# Designing a minibinder against a deazaflavin-dependent oxidoreductase

The target is a deazaflavin-dependent oxidoreductase of the nitroreductase family, from Actinomycetes. Its binding site combines exposed strand backbone with aromatic and aliphatic side chains from the surrounding strands, helices and loops.

Target sequence: MQVARAIATVNKYVTNRVQGLWAWLIPPWAVVHHTGRTSGRAFRTPIVGFRTPQGFAIPMLYGPESQWVKNLVAAGGGEIQRGGKRYEFTGPRVISSSDITAKGIAGVYTRSAATALVGTIGRAV

The binder has 67 residues, forming two helices joined by a loop.

Starting sequence: LSKAELRRLVREFFKQQIEAAKARMEAALADPSIEMPYSNGGSPEESYQQEKALMEVDEKAILEALQ

Here is the predicted structure of the unmutated complex.
């Protein structure tokens, strides 16, 4: 009952062009802000992220050659919008998903990607 | 709702979201003035594939939670 209502509510917002405005409000969904390493342009990419013993982990569900990953690594970080707040994200490094401790839902995402980008999420800015 | 009906609604929801993301990508390719709400720093096609990959795992995670 409650899950069906939650799905119907999200479907309405996503279908009605407001999709990009809510993703960063509800963990584990978040938005990473990164700067083009050649263009200098600002970009926003929806991701999922989890606090783990290895750091803040972002499973690379599309693959390791993604532009947002390369941009974050080249810049030494960026910003993450999560739970309605913005955070500095620093020290990103690519590690094997097998090296990440993740349970439950976090495990589903982590095991669905060969690698994850792991870094430090700072204080809210 | 039965478990089977709820799982069908989840599948249909993500099908619609992936189709909507594809439609936005196609519109952006046809008209460069159209801004996508998100970009991975590459082409509209790359951004669509990123969104699709995320939503496919979102569906998997929710369906596993509903077992």

All structures here are computed, and every change in binding reflects a model's assessment of the interface rather than a measurement. Each trial makes substitutions in the parent, meaning the best binder design so far.

## The loop and the helices beside it

Where does a variant with Q16K and N40T land relative to the starting design? Binder Q16, in the first helix, grazes target N11, while N40, in the binder's loop, shares a backbone hydrogen bond with target W68. It lands above the start in predicted binding and becomes the parent.

K16 has no lasting contact, whereas T40 keeps the backbone bond and also rests against target W68. Elsewhere, binder L6, Y38 and E46 gain contacts with target V3, R17 and Y62, respectively. Threonine's branched side chain may steady the loop, but neither substitution is tested alone.

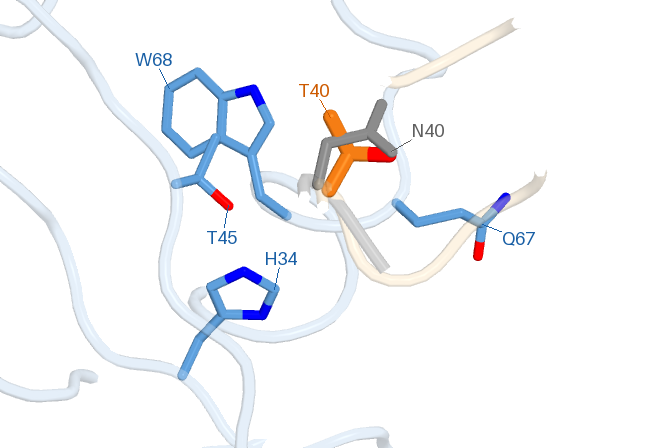
N40T beside target H34, T45, Q67 and W68, with the old side chain gray, the new one orange and target residues blue. These views use one predicted model apiece and draw its polar contacts as dashes; the discussion ignores those that don't recur across predictions.

## The face of the second helix

Do Q50R and D58T together weaken or strengthen binding? Binder Q50 touches target T45 and hydrogen-bonds to W68 and the P46 backbone. Binder D58 forms a salt bridge with target R17, and touches and hydrogen-bonds to W29 and Y109. The pair greatly weakens predicted binding.

The variant cannot be placed reliably on the target. Arginine may be too long for the glutamine's niche, though either substitution could be responsible.

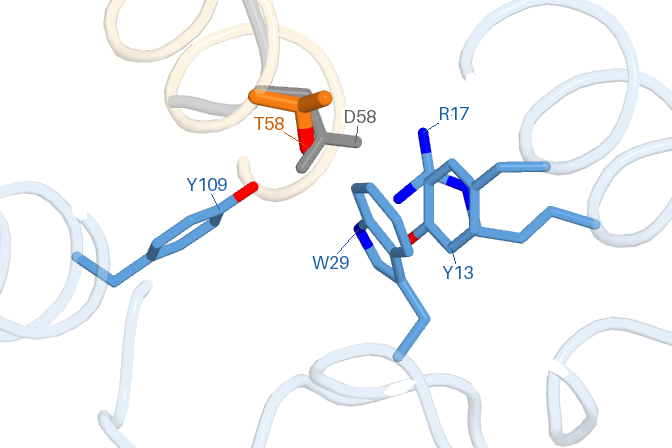
D58T laid onto the parent's pose, with target Y13, R17, W29 and Y109.

Does binding get worse or better with D58F, which replaces the acid facing target R17, W29 and Y109 with an aromatic ring? Most likely neither: the prediction is about level, and the parent stays.

The binder shifts, and F58 lies against target P28, W29, I105 and Y109, while binder F14 also reaches target W29. New nonpolar contact plausibly offsets the lost polar bonds.

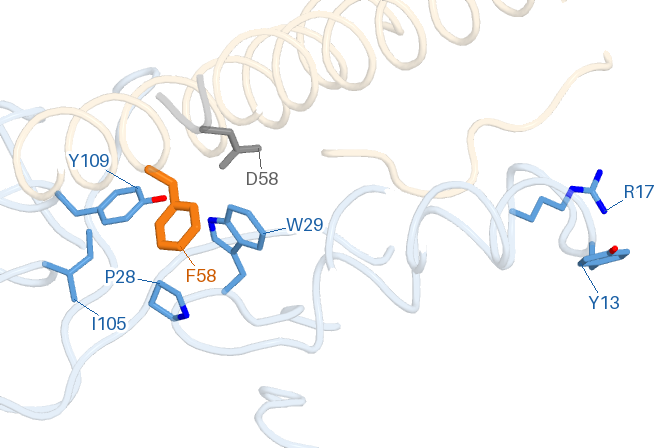
D58F among target Y13, R17, P28, W29, I105 and Y109.

Is Q49Y harmful or helpful, given that binder Q49 leans on target Y62? Neither, apparently; predicted binding holds, and the substitution is not kept.

Y49 meets the same target tyrosine, and binder Q50 joins it, while the first helix loses contact with target V3 and V14. A ring here seems to offer no net advantage.

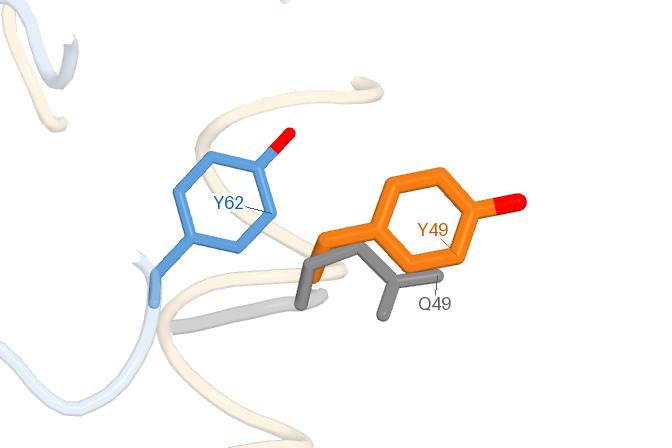
Q49Y next to target Y62.

## The loop's turn and the flanking helices

Do G41L and M55D undermine what the parent already does well? Binder G41 only brushes target H34, F43 and Q67, and binder M55 skims target R17. Yes, they are predicted to undermine it severely.

No dependable bound arrangement emerges. Leucine could crowd the loop, or aspartate could unsettle the second helix; this trial cannot separate the two.

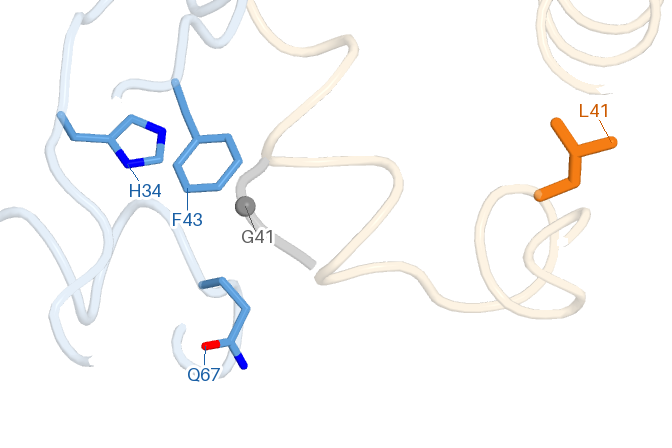
G41L laid onto the parent's pose, with target H34, F43 and Q67.

True or false: F13D, which removes a first-helix ring resting on target V10, N11 and V14, costs the binder some binding? False; computed binding is about the same, and the parent is unchanged.

D13 finds no steady partner, and binder Y38 loses its contact with target R17. The ring's packing apparently contributes little in this parent.

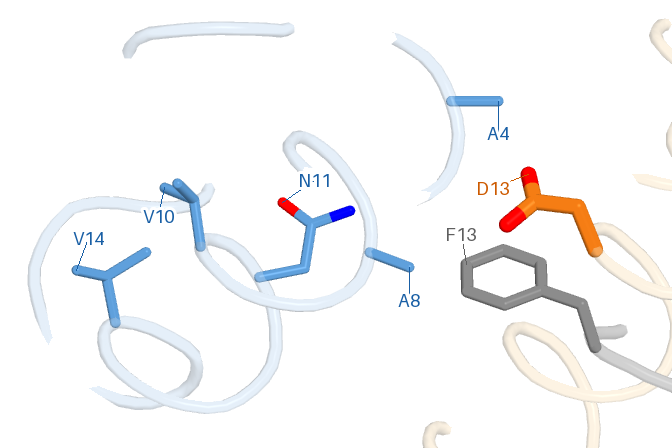
F13D near target A4, A8, V10, N11 and V14.

Where does T40H land relative to the parent, whose threonine touches target W68 and shares a backbone bond with it? Far below, by prediction.

H40 retains the bond, but its side chain lies against target T45 and P46 instead, and binder Y38 and E46 lose their respective contacts with target R17 and Y62. The larger ring may disturb how the loop sits.

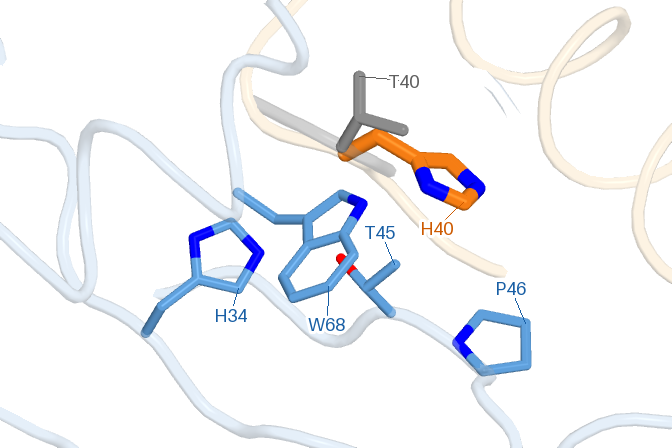
T40H with target H34, T45, P46 and W68.

Does G41I alone weaken or strengthen binding, where the glycine lies just within reach of target H34, F43 and Q67? It sharply weakens modelled binding.

The binder's placement becomes uncertain. Both variants with a bulky residue here fare badly, suggesting that the loop needs glycine's small size or its unusual range of backbone angles.

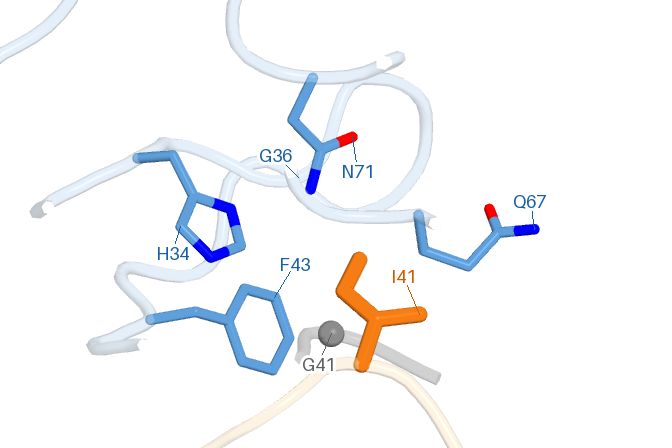
G41I near target H34, G36, F43, Q67 and N71.

## The start of the second helix and the strand-facing loop

Does binding get worse or better with E46N and Q49W? Binder E46 touches target Y62, S66 and Q67 and hydrogen-bonds to the Q67 backbone; binder Q49 also touches target Y62. Much worse, most likely, according to the prediction.

There is no trustworthy pose to inspect. Since position 49 tolerates tyrosine, suspicion falls on E46N, although tryptophan is bulkier and may contribute.

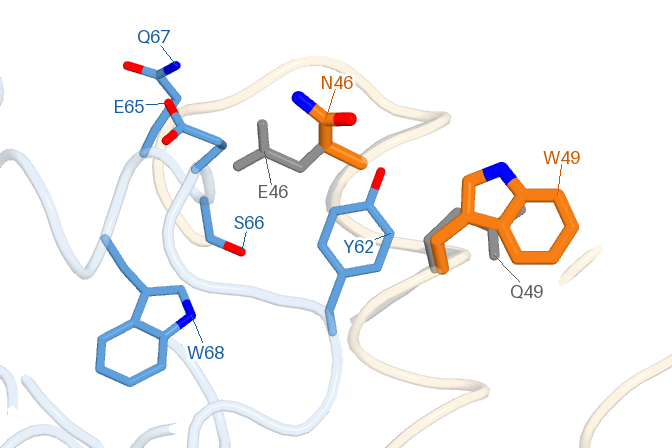
E46N and Q49W laid onto the parent's pose, with target Y62, E65, S66, Q67 and W68.

Is Y38I harmful or helpful? This tyrosine in the binder's loop reaches target R17, G20, A23, V31, R44 and P46. Very harmful, apparently, to predicted binding.

I38 touches only target P46, and neighboring binder P37 loses its backbone hydrogen bond to target R44. Isoleucine is hydrophobic but probably too short to span the surface that the ring covers.

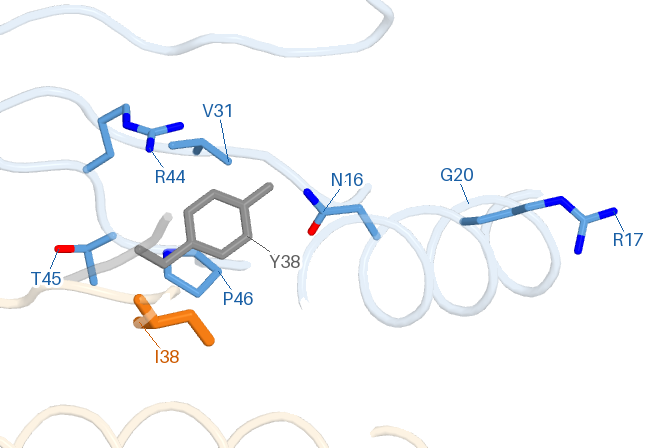
Y38I among target N16, R17, G20, V31, R44, T45 and P46.

Does E46V, replacing the glutamate beside target Y62, S66 and Q67, undermine the parent's hold? Yes, the expected loss of binding is large.

The modelled complex is too uncertain to show new contacts. Valine's short, nonpolar side chain cannot hydrogen-bond to the target Q67 backbone, which may explain the loss.

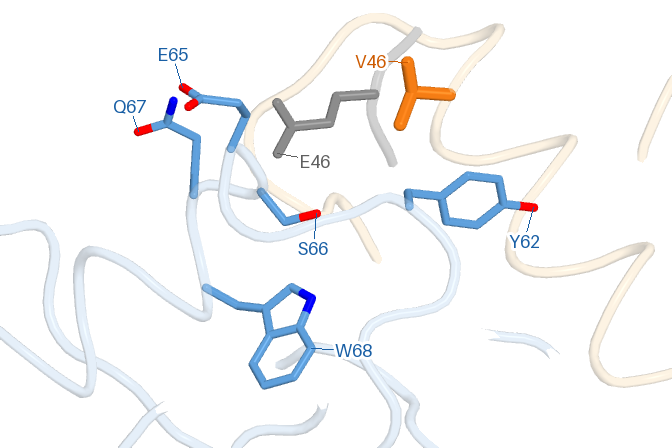
E46V with target Y62, E65, S66, Q67 and W68.

True or false: Y38N with G42A costs the binder some binding? Binder Y38 covers the target patch around G20, V31 and P46, while binder G42 grazes target Q67. True; much of the predicted binding is lost.

No clear pose remains. Losing the ring is a plausible cause, consistent with Y38I, but alanine may also restrict the loop.

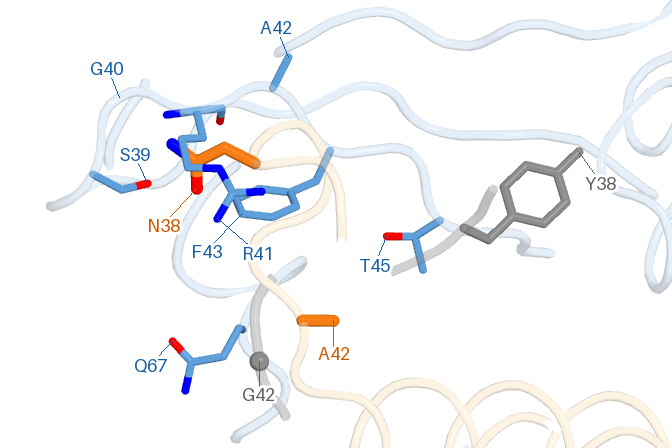
The Y38N, G42A variant laid onto the parent's pose, with target S39, G40, R41, A42, F43, T45 and Q67.

Where does E46T land relative to the parent, with a hydroxyl-bearing residue replacing the glutamate that bonds to the target Q67 backbone? Its computed binding falls far below.

Again the binder has no reliable placement. Asparagine, valine and threonine are all shorter than glutamate and uncharged, so reach, charge or both appear to matter beyond simple polarity.

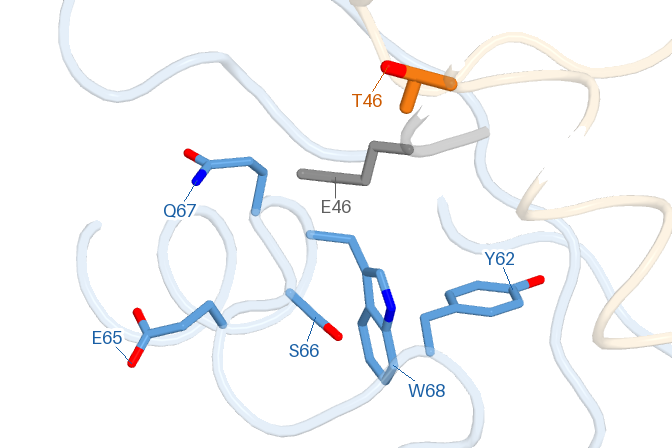
E46T with target Y62, E65, S66, Q67 and W68.

Does S39E weaken or strengthen binding, where binder S39 uses its backbone to hydrogen-bond with target R44 and T45? It weakens predicted binding greatly.

E39 keeps those bonds, adds a salt bridge with target R41 and touches target F43. Meanwhile, binder L6, R24 and Y38 lose contact with target V3, V18 and R17, respectively. The local contacts do not explain the drop; the longer side chain may alter how the whole binder sits.

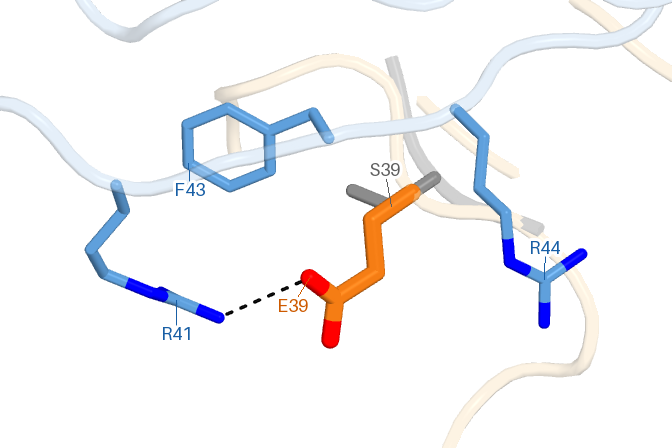
S39E beside target R41, F43 and R44.

## The C-terminal half of the second helix

Does binding get worse or better with D58S, at the aspartate that pairs with target R17 and hydrogen-bonds to W29 and Y109? Better, most likely: predicted binding improves, and this variant becomes the parent.

S58 gives up the salt bridge but keeps its packing and hydrogen bonds with target W29 and Y109. The binder shifts, bringing its F13 against target I7 and W22 and its F14 against target I7, while first-helix contacts with target V3 and V14 lapse. Serine may allow a better overall fit while preserving the hydrogen bonds. As with D58F, the salt bridge seems dispensable; the similar D58T is tested only alongside Q50R.

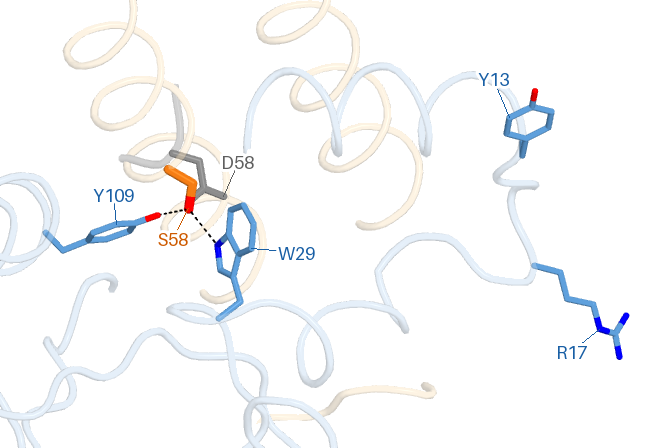
D58S with target Y13, R17, W29 and Y109.

Is L66F harmful or helpful, where binder L66 rests on target A4? Neither, apparently; computed binding is about the same, and leucine stays.

F66 has no consistent target contact. Binder L6 gains target M1, while binder F14 loses target I7. This end of the helix probably carries little of the interface.

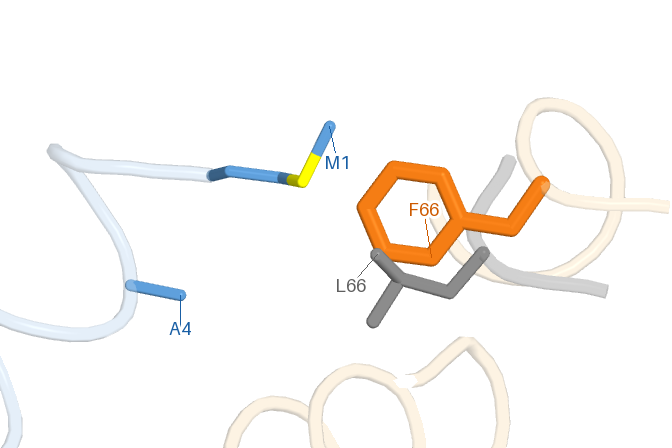
L66F near target M1 and A4.

## The whole interface

The best design carries Q16K, N40T and D58S, and its predicted binding is far better than that of the starting design.

Final sequence: LSKAELRRLVREFFKKQIEAAKARMEAALADPSIEMPYSTGGSPEESYQQEKALMEVSEKAILEALQ

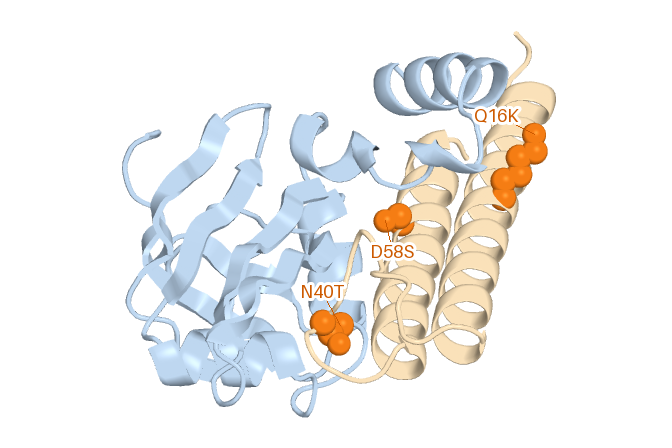
The final complex, with the target pale blue, the binder pale orange and side chains that differ from the start as orange spheres.

The predictions favor a binder loop whose backbone bonds to target R44, T45 and W68. That loop does best with a broad aromatic Y38, small polar S39 and T40, and glycine at 41. In the second helix, they favor the long, acidic E46 reaching the target Q67 backbone, and a small hydroxyl at 58 facing target W29 and Y109.

Binder Q50 bonds to target P46 and W68, and binder A53, L54, V57 and A61 cover a largely nonpolar surface that includes target V48, L61 and V108. These look worth keeping, though none is tested alone. Binder positions 13, 49 and 66 tolerate the substitutions tried, without predicted gain.

The predictions argue against shortening binder residues 38 or 46, or putting glutamate at 39, histidine at 40 or bulk at 41. An added salt bridge is no guarantee of better predicted binding, and a glycine that scarcely meets the target can matter more than a well-packed ring.